# Changing a minibinder against a probable molybdenum cofactor guanylyltransferase

The starting design is a 75-residue minibinder whose three helices and long loop sit against a probable molybdenum cofactor guanylyltransferase from Bacteroidota. Nothing here is measured in an experiment: structures and binding outcomes alike are computed.

Target sequence: MQTEAAFSNTHALVLCGGQSSRMGTDKSMLVYHQKPQRYHVYDMLQPFCEKTFISCKHAGIHTIEHGYACLADDHRYTNSGPVAALLTAFEKFPGKNILLVGCDYPFLSTADLRQLASHCHGNRAAGFTNGKTYEPLLAWYPHTLYMELKERFQAGRQSMKHLLEETGAVKVIPENEQSLFSVDTKDKYEMAKDALKR

Starting binder: SSIEELKEELKEIIAEILDELQDARQEYLEENGIPPPFDESGESDDEEEYIKNEEVKKMNAEIKALYELYDYLDQ

A model of the two together, with the target as the first chain:
Amino acid sequence: MQTEAAFSNTHALVLCGGQSSRMGTDKSMLVYHQKPQRYHVYDMLQPFCEKTFISCKHAGIHTIEHGYACLADDHRYTNSGPVAALLTAFEKFPGKNILLVGCDYPFLSTADLRQLASHCHGNRAAGFTNGKTYEPLLAWYPHTLYMELKERFQAGRQSMKHLLEETGAVKVIPENEQSLFSVDTKDKYEMAKDALKR
Amino acid sequence: SSIEELKEELKEIIAEILDELQDARQEYLEENGIPPPFDESGESDDEEEYIKNEEVKKMNAEIKALYELYDYLDQ
Repeated sequence: MQTEAAFSNTHALVLCGGQSSRMGTDKSMLVYHQKPQRYHVYDMLQPFCEKTFISCKHAGIHTIEHGYACLADDHRYTNSGPVAALLTAFEKFPGKNILLVGCDYPFLSTADLRQLASHCHGNRAAGFTNGKTYEPLLAWYPHTLYMELKERFQAGRQSMKHLLEETGAVKVIPENEQSLFSVDTKDKYEMAKDALKR
Repeated sequence: SSIEELKEELKEIIAEILDELQDARQEYLEENGIPPPFDESGESDDEEEYIKNEEVKKMNAEIKALYELYDYLDQ
């Protein structure tokens, strides 16, 4: 019973992508903060939302450690990218807003989450951006976007970046630009680990 | 009821067909060097080539019709 959750009427979804071709490993299991990233992000999100889930493919459910809730993609949405996770969440939890957080952002902090939450009201999505493009996996999606998302998806439109752009999402420029640093290579991973030791 | 059981069976068959069609679309994109409308980070490359491709449009129309049938059965 959290009456003070920073994201109102919101469930969080930690997106565990597949292996990166440039890294040759499951990025959600990389360790930046003493545990695999998907669990670090899950723990960080728990106090900010009503419920938190690790998004996974059905085949990956058995890999989730005891104590972490998961939400498997609906089998209708195969090979559909991150939109599959968002549609699944909206359909499983009618009326709930969804916060999507990917695992590629080792510098994401609770201060960033508080900043984002201050913009997450009403029927407009809100997403972090560098001023030019949104980060769709660092964004809040109100439940009222479900029907437009579904219609776009069924017509073959799967870009979440275009969804945010075309629906006029609130642009949130993080106070710390490092928060948007995304790890997609082994070099960037080592750089991030070195930076976090300091 | 037997009607509800039949509807569930049909929805599962439609989902299997959707799975096959979505896999075929993915294979077509790969064979023709068309960037998918998403990547592992959730970013979209140039969606325009995907949207304008006539074979992709045909595949998307078939997929859409099946989603509409699924929704009808799901009531």

The binder's first helix hydrogen-bonds to the target loop at R76, T78 and N79, and binder F38 lies along target N79 to P82. The second helix meets target G156, R157 and H162, while the third spans target R76, F153 and Q154. Each design is compared with the baseline, the best design so far.

## E40->D + N60->S

Binder E40, in the loop, grazes target G18 to S20, and binder N60, in the third helix, grazes target Q154 to G156. What happens when both are shortened?

Computed binding goes down, and the binder has no reliable placement. Both changes are dropped, and this design alone cannot say which is responsible.

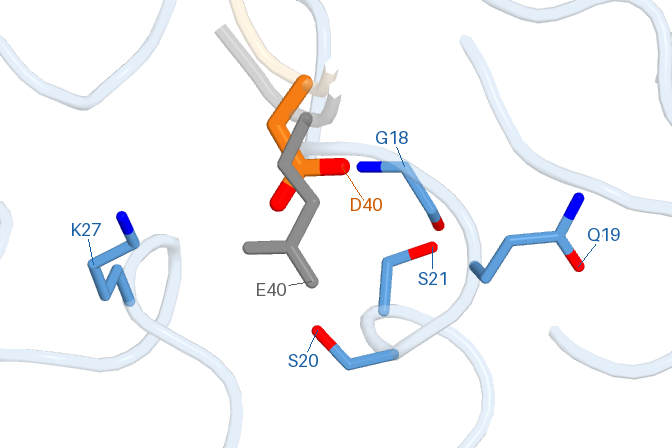
E40->D beside target G18, Q19 and S20, with the old side chain gray, the new one orange and target residues blue. Dashes in these pictures mark polar contacts in a single prediction; some don't hold up in repeat predictions, and the text doesn't count them.

## Y67->I

Binder Y67, in the third helix, hydrogen-bonds to the backbone of target R76 and rests against R76, Y77, F153 and Q154. How does isoleucine fare here?

Computed binding holds about level, and the baseline stays. I67 touches only target R76. Elsewhere, binder L18 gains contact with that arginine and binder D19 and Q22 bond to target H75, while some other contacts lapse. Gains and losses may cancel.

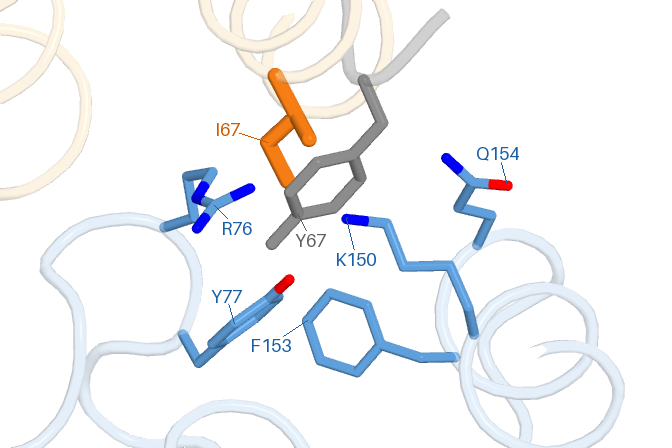
Y67->I among target R76, Y77, F153 and Q154.

## K64->L

Binder K64, in the third helix, leans on target Q154. What does an uncharged leucine do in its place?

This design is expected to be a weaker binder and is set aside. No dependable bound structure emerges, so contacts cannot explain the loss.

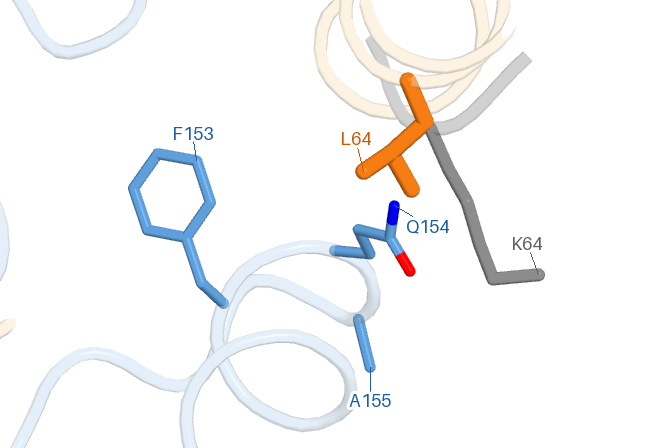
K64->L near target F153, Q154 and A155.

## Y67->Q + D71->E

Binder Y67 lies between target R76 and F153. A turn along, binder D71 forms a salt bridge with target K150 and a hydrogen bond with Q154. What comes of glutamine and a longer acid?

Computed binding falls, with no trustworthy pose, and neither change is kept. Polar glutamine may suit the site less than tyrosine or isoleucine, but the longer acid could equally be responsible.

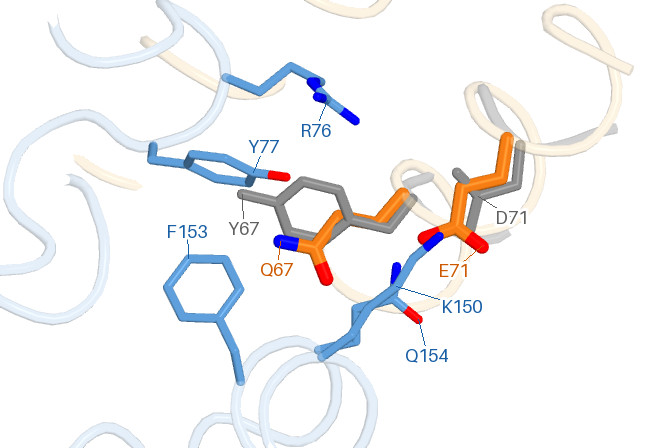
Y67->Q + D71->E laid onto the earlier design's pose, with target R76, K150, F153 and Q154.

## N60->S

Binder N60 only skims target Q154, A155 and G156. Does serine matter there when it comes alone?

It does: computed binding goes down, the pose is uncertain, and N60 stays. This change could account for the earlier paired loss, though such light contacts do not show why.

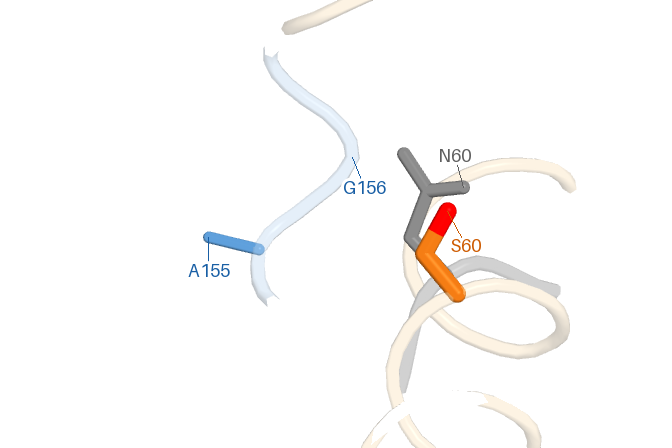
N60->S next to target A155 and G156.

## L18->V

Binder L18, in the first helix, just reaches target R76. What follows from a smaller hydrophobic side chain?

A much weaker binder is expected, so leucine remains. There is no reliable pose to inspect, but valine has less reach and favors helices less, and either could matter.

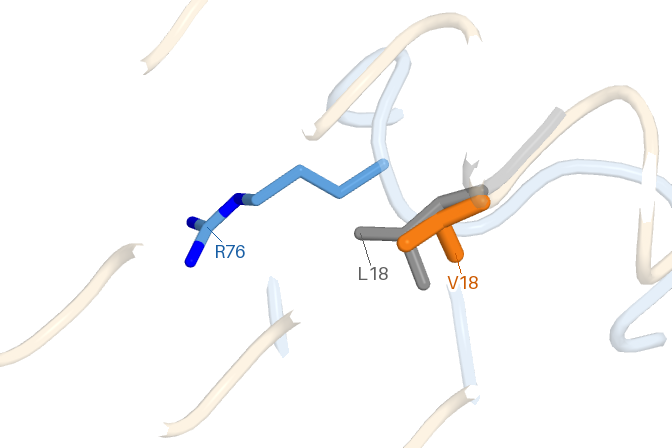
L18->V laid onto the earlier design's pose, beside target R76.

## F38->Y

In the binder's loop, F38 covers target N79, S80, G81, P82 and Q158. Does adding a hydroxyl make a difference?

Computed binding is essentially unchanged, and the baseline stands. Y38 still covers target S80 to P82 but leaves N79 and Q158. The ring probably does the useful work, as the hydroxyl finds no hydrogen bond to the target.

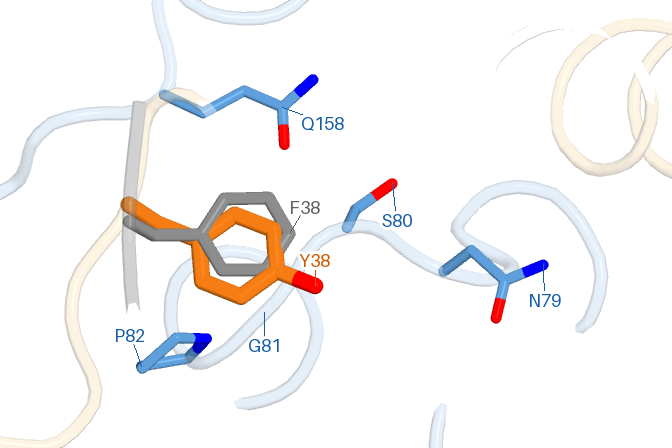
F38->Y with target N79 to P82 and Q158.

## K64->L + Y67->I

Binder K64 touches target Q154, and binder Y67 touches target R76, Y77, F153 and Q154. What happens when these two earlier changes come together?

Computed binding goes up, and this design becomes the baseline. The pose shifts, with L64 against target Q154 and I67 against target R76. The first helix gains the same contacts with target H75 and R76 as under Y67->I alone.

Separately, one change is harmful and the other neutral, so the gain belongs to the pair. Perhaps leucine fits only once the bulky tyrosine is gone and the binder can resettle.

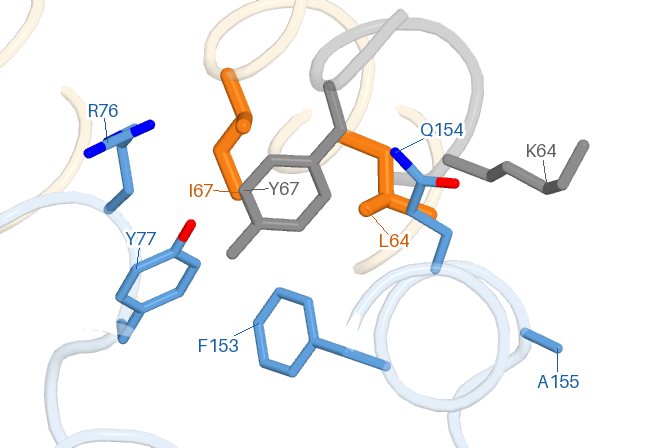
K64->L + Y67->I facing target R76, Y77, F153 and Q154.

## Q22->G

Binder Q22, in the first helix, hydrogen-bonds to the backbone of target H75 and to both backbone and side chain of T78. What results from removing its side chain?

The design is expected to be a stronger binder, and G22 is carried forward. Its backbone bonds to target N79, while binder R25 gains hydrogen bonds to target N79 and S80. Glycine usually costs helix stability, but here it plausibly lets the helix approach the target loop more closely.

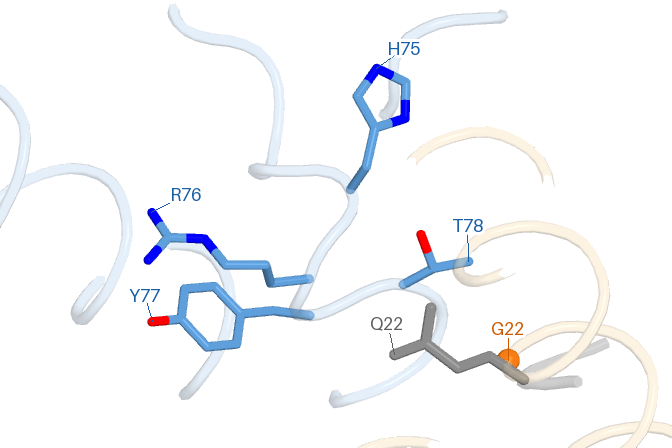
Q22->G alongside target H75 to T78.

## Y50->L

In this baseline, Y50 of the binder's second helix hydrogen-bonds to target Q158. How does leucine compare?

Computed binding drops sharply, and the change is discarded. L50 makes no lasting contact with the target, and binder D19 loses hold of target H75. Leucine probably lacks both the reach and the polar group this site calls for.

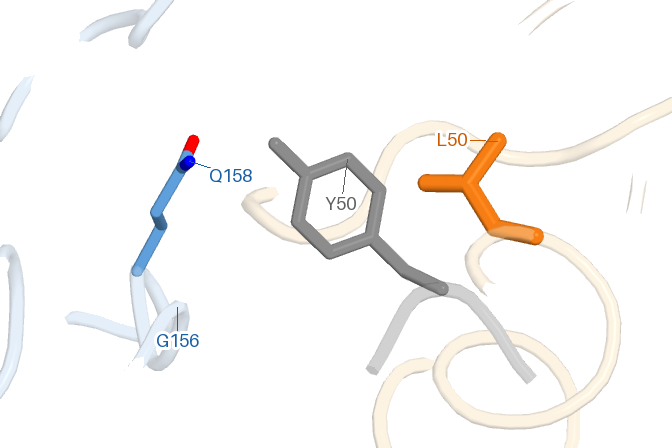
Y50->L near target G156 and Q158.

## Y50->T

Threonine has a hydroxyl, as does binder Y50 with its bond to target Q158. What is the effect of this exchange?

A far weaker binder is expected, so tyrosine stays. T50 has no steady partner on the target, and binder L18 and D19 lose contacts with target R76 and H75. A hydroxyl on so short a side chain apparently cannot span the gap.

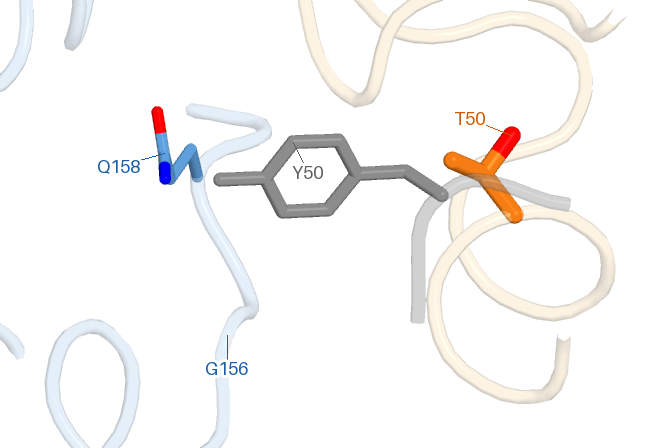
Y50->T near target G156 and Q158.

## S41->L

Binder S41, in the loop, has no persistent contact with the target. What does a larger, nonpolar residue bring?

Computed binding goes down, and serine is retained. L41 does reach target D104, but a hydrocarbon against a carboxylate may displace water without replacing its hydrogen bonds.

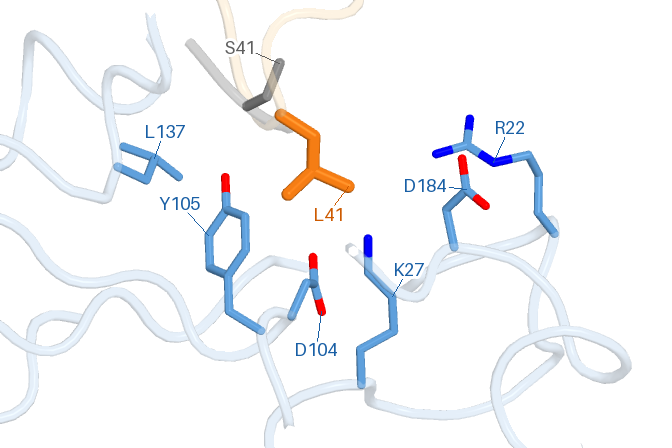
S41->L among target R22, K27, D104 and Y105.

## F38->W

Binder F38 now lies over target S80, G81 and P82. What happens with a larger ring system?

Computed binding rises, and W38 joins the baseline. It keeps those contacts and extends to target N79 and Q158. A broad, flat indole likely suits this stretch, where glycine leaves the backbone accessible.

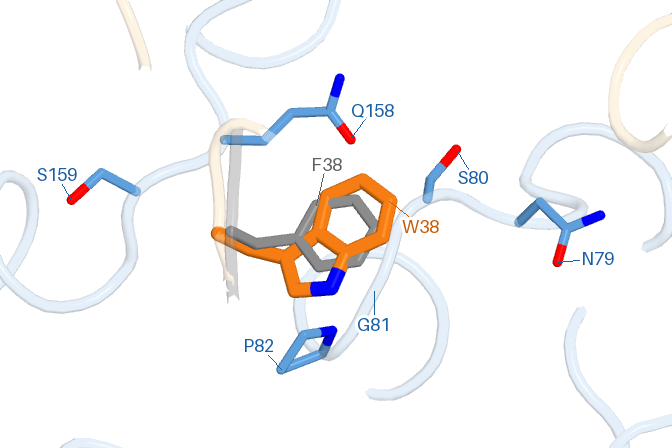
F38->W with target N79 to P82, Q158 and S159.

## Y50->W

Binder Y50 now rests on target G156 and bonds to Q158. How does tryptophan do at this position?

The result is expected to be a weaker binder and is not kept. W50 bonds to the backbone of target G156 and leans on Q158, but binder I51 loses contact with target G156. The indole seems to supply reach at the cost of a neighbor's fit.

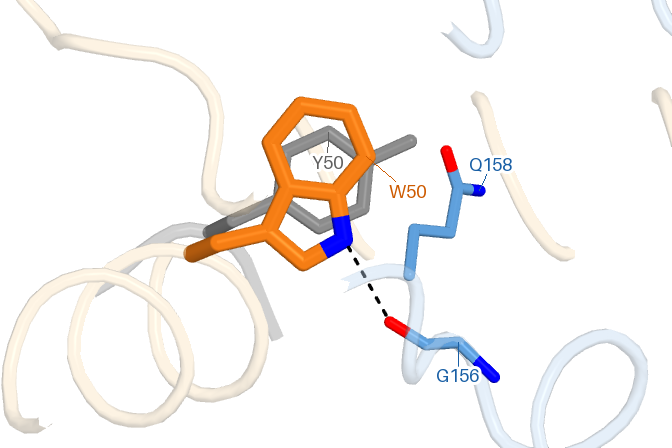
Y50->W beside target G156 and Q158.

## A15->G + D23->Q

In the binder's first helix, A15 touches target H75 and D23 hydrogen-bonds to target N79. What if the first shrinks and the second lengthens?

Computed binding declines, leaving the baseline in place. G15 and Q23 only brush their partners, and binder G22 loses its bond to target N79. The helix may sit less snugly, though the two effects cannot be separated.

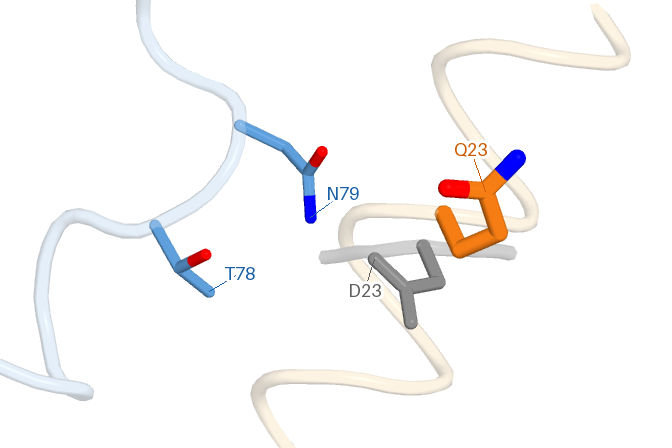
D23->Q next to target T78 and N79.

## K64->L + Y67->I + Q22->G + F38->W

The best design carries these four changes. It is expected to be a much stronger binder than the start, and its interface is predicted with confidence.

Final binder: SSIEELKEELKEIIAEILDELGDARQEYLEENGIPPPWDESGESDDEEEYIKNEEVKKMNAEILALIELYDYLDQ

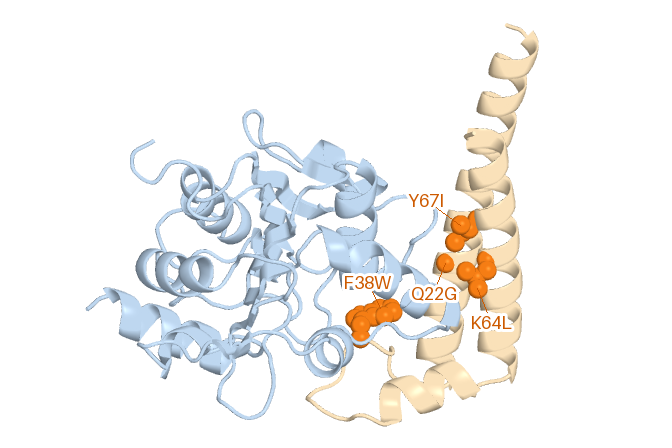
The final complex, with the target pale blue, the binder pale orange and side chains that differ from the start as orange spheres.

## What this target wants from a binder

The predictions favor a close fit along the target loop from H75 to G81. On the binder, that means glycine at 22, leucine at 18, hydrogen-bonding side chains at 19, 23 and 25, and a broad aromatic at 38, with tryptophan the best tried.

Against target G156 to H162, they favor tyrosine at binder position 50, which combines reach with a polar tip, accompanied by hydrogen bonds from binder E47. Against target R76, F153 and Q154, they favor binder L64 and I67 as a hydrophobic pair, with binder D71 forming a salt bridge to the arginine.

They disfavor shortening binder L18 or N60, replacing Y50 with leucine, threonine or tryptophan, placing leucine at 41, introducing L64 without I67, and the pairs A15->G + D23->Q and Y67->Q + D71->E.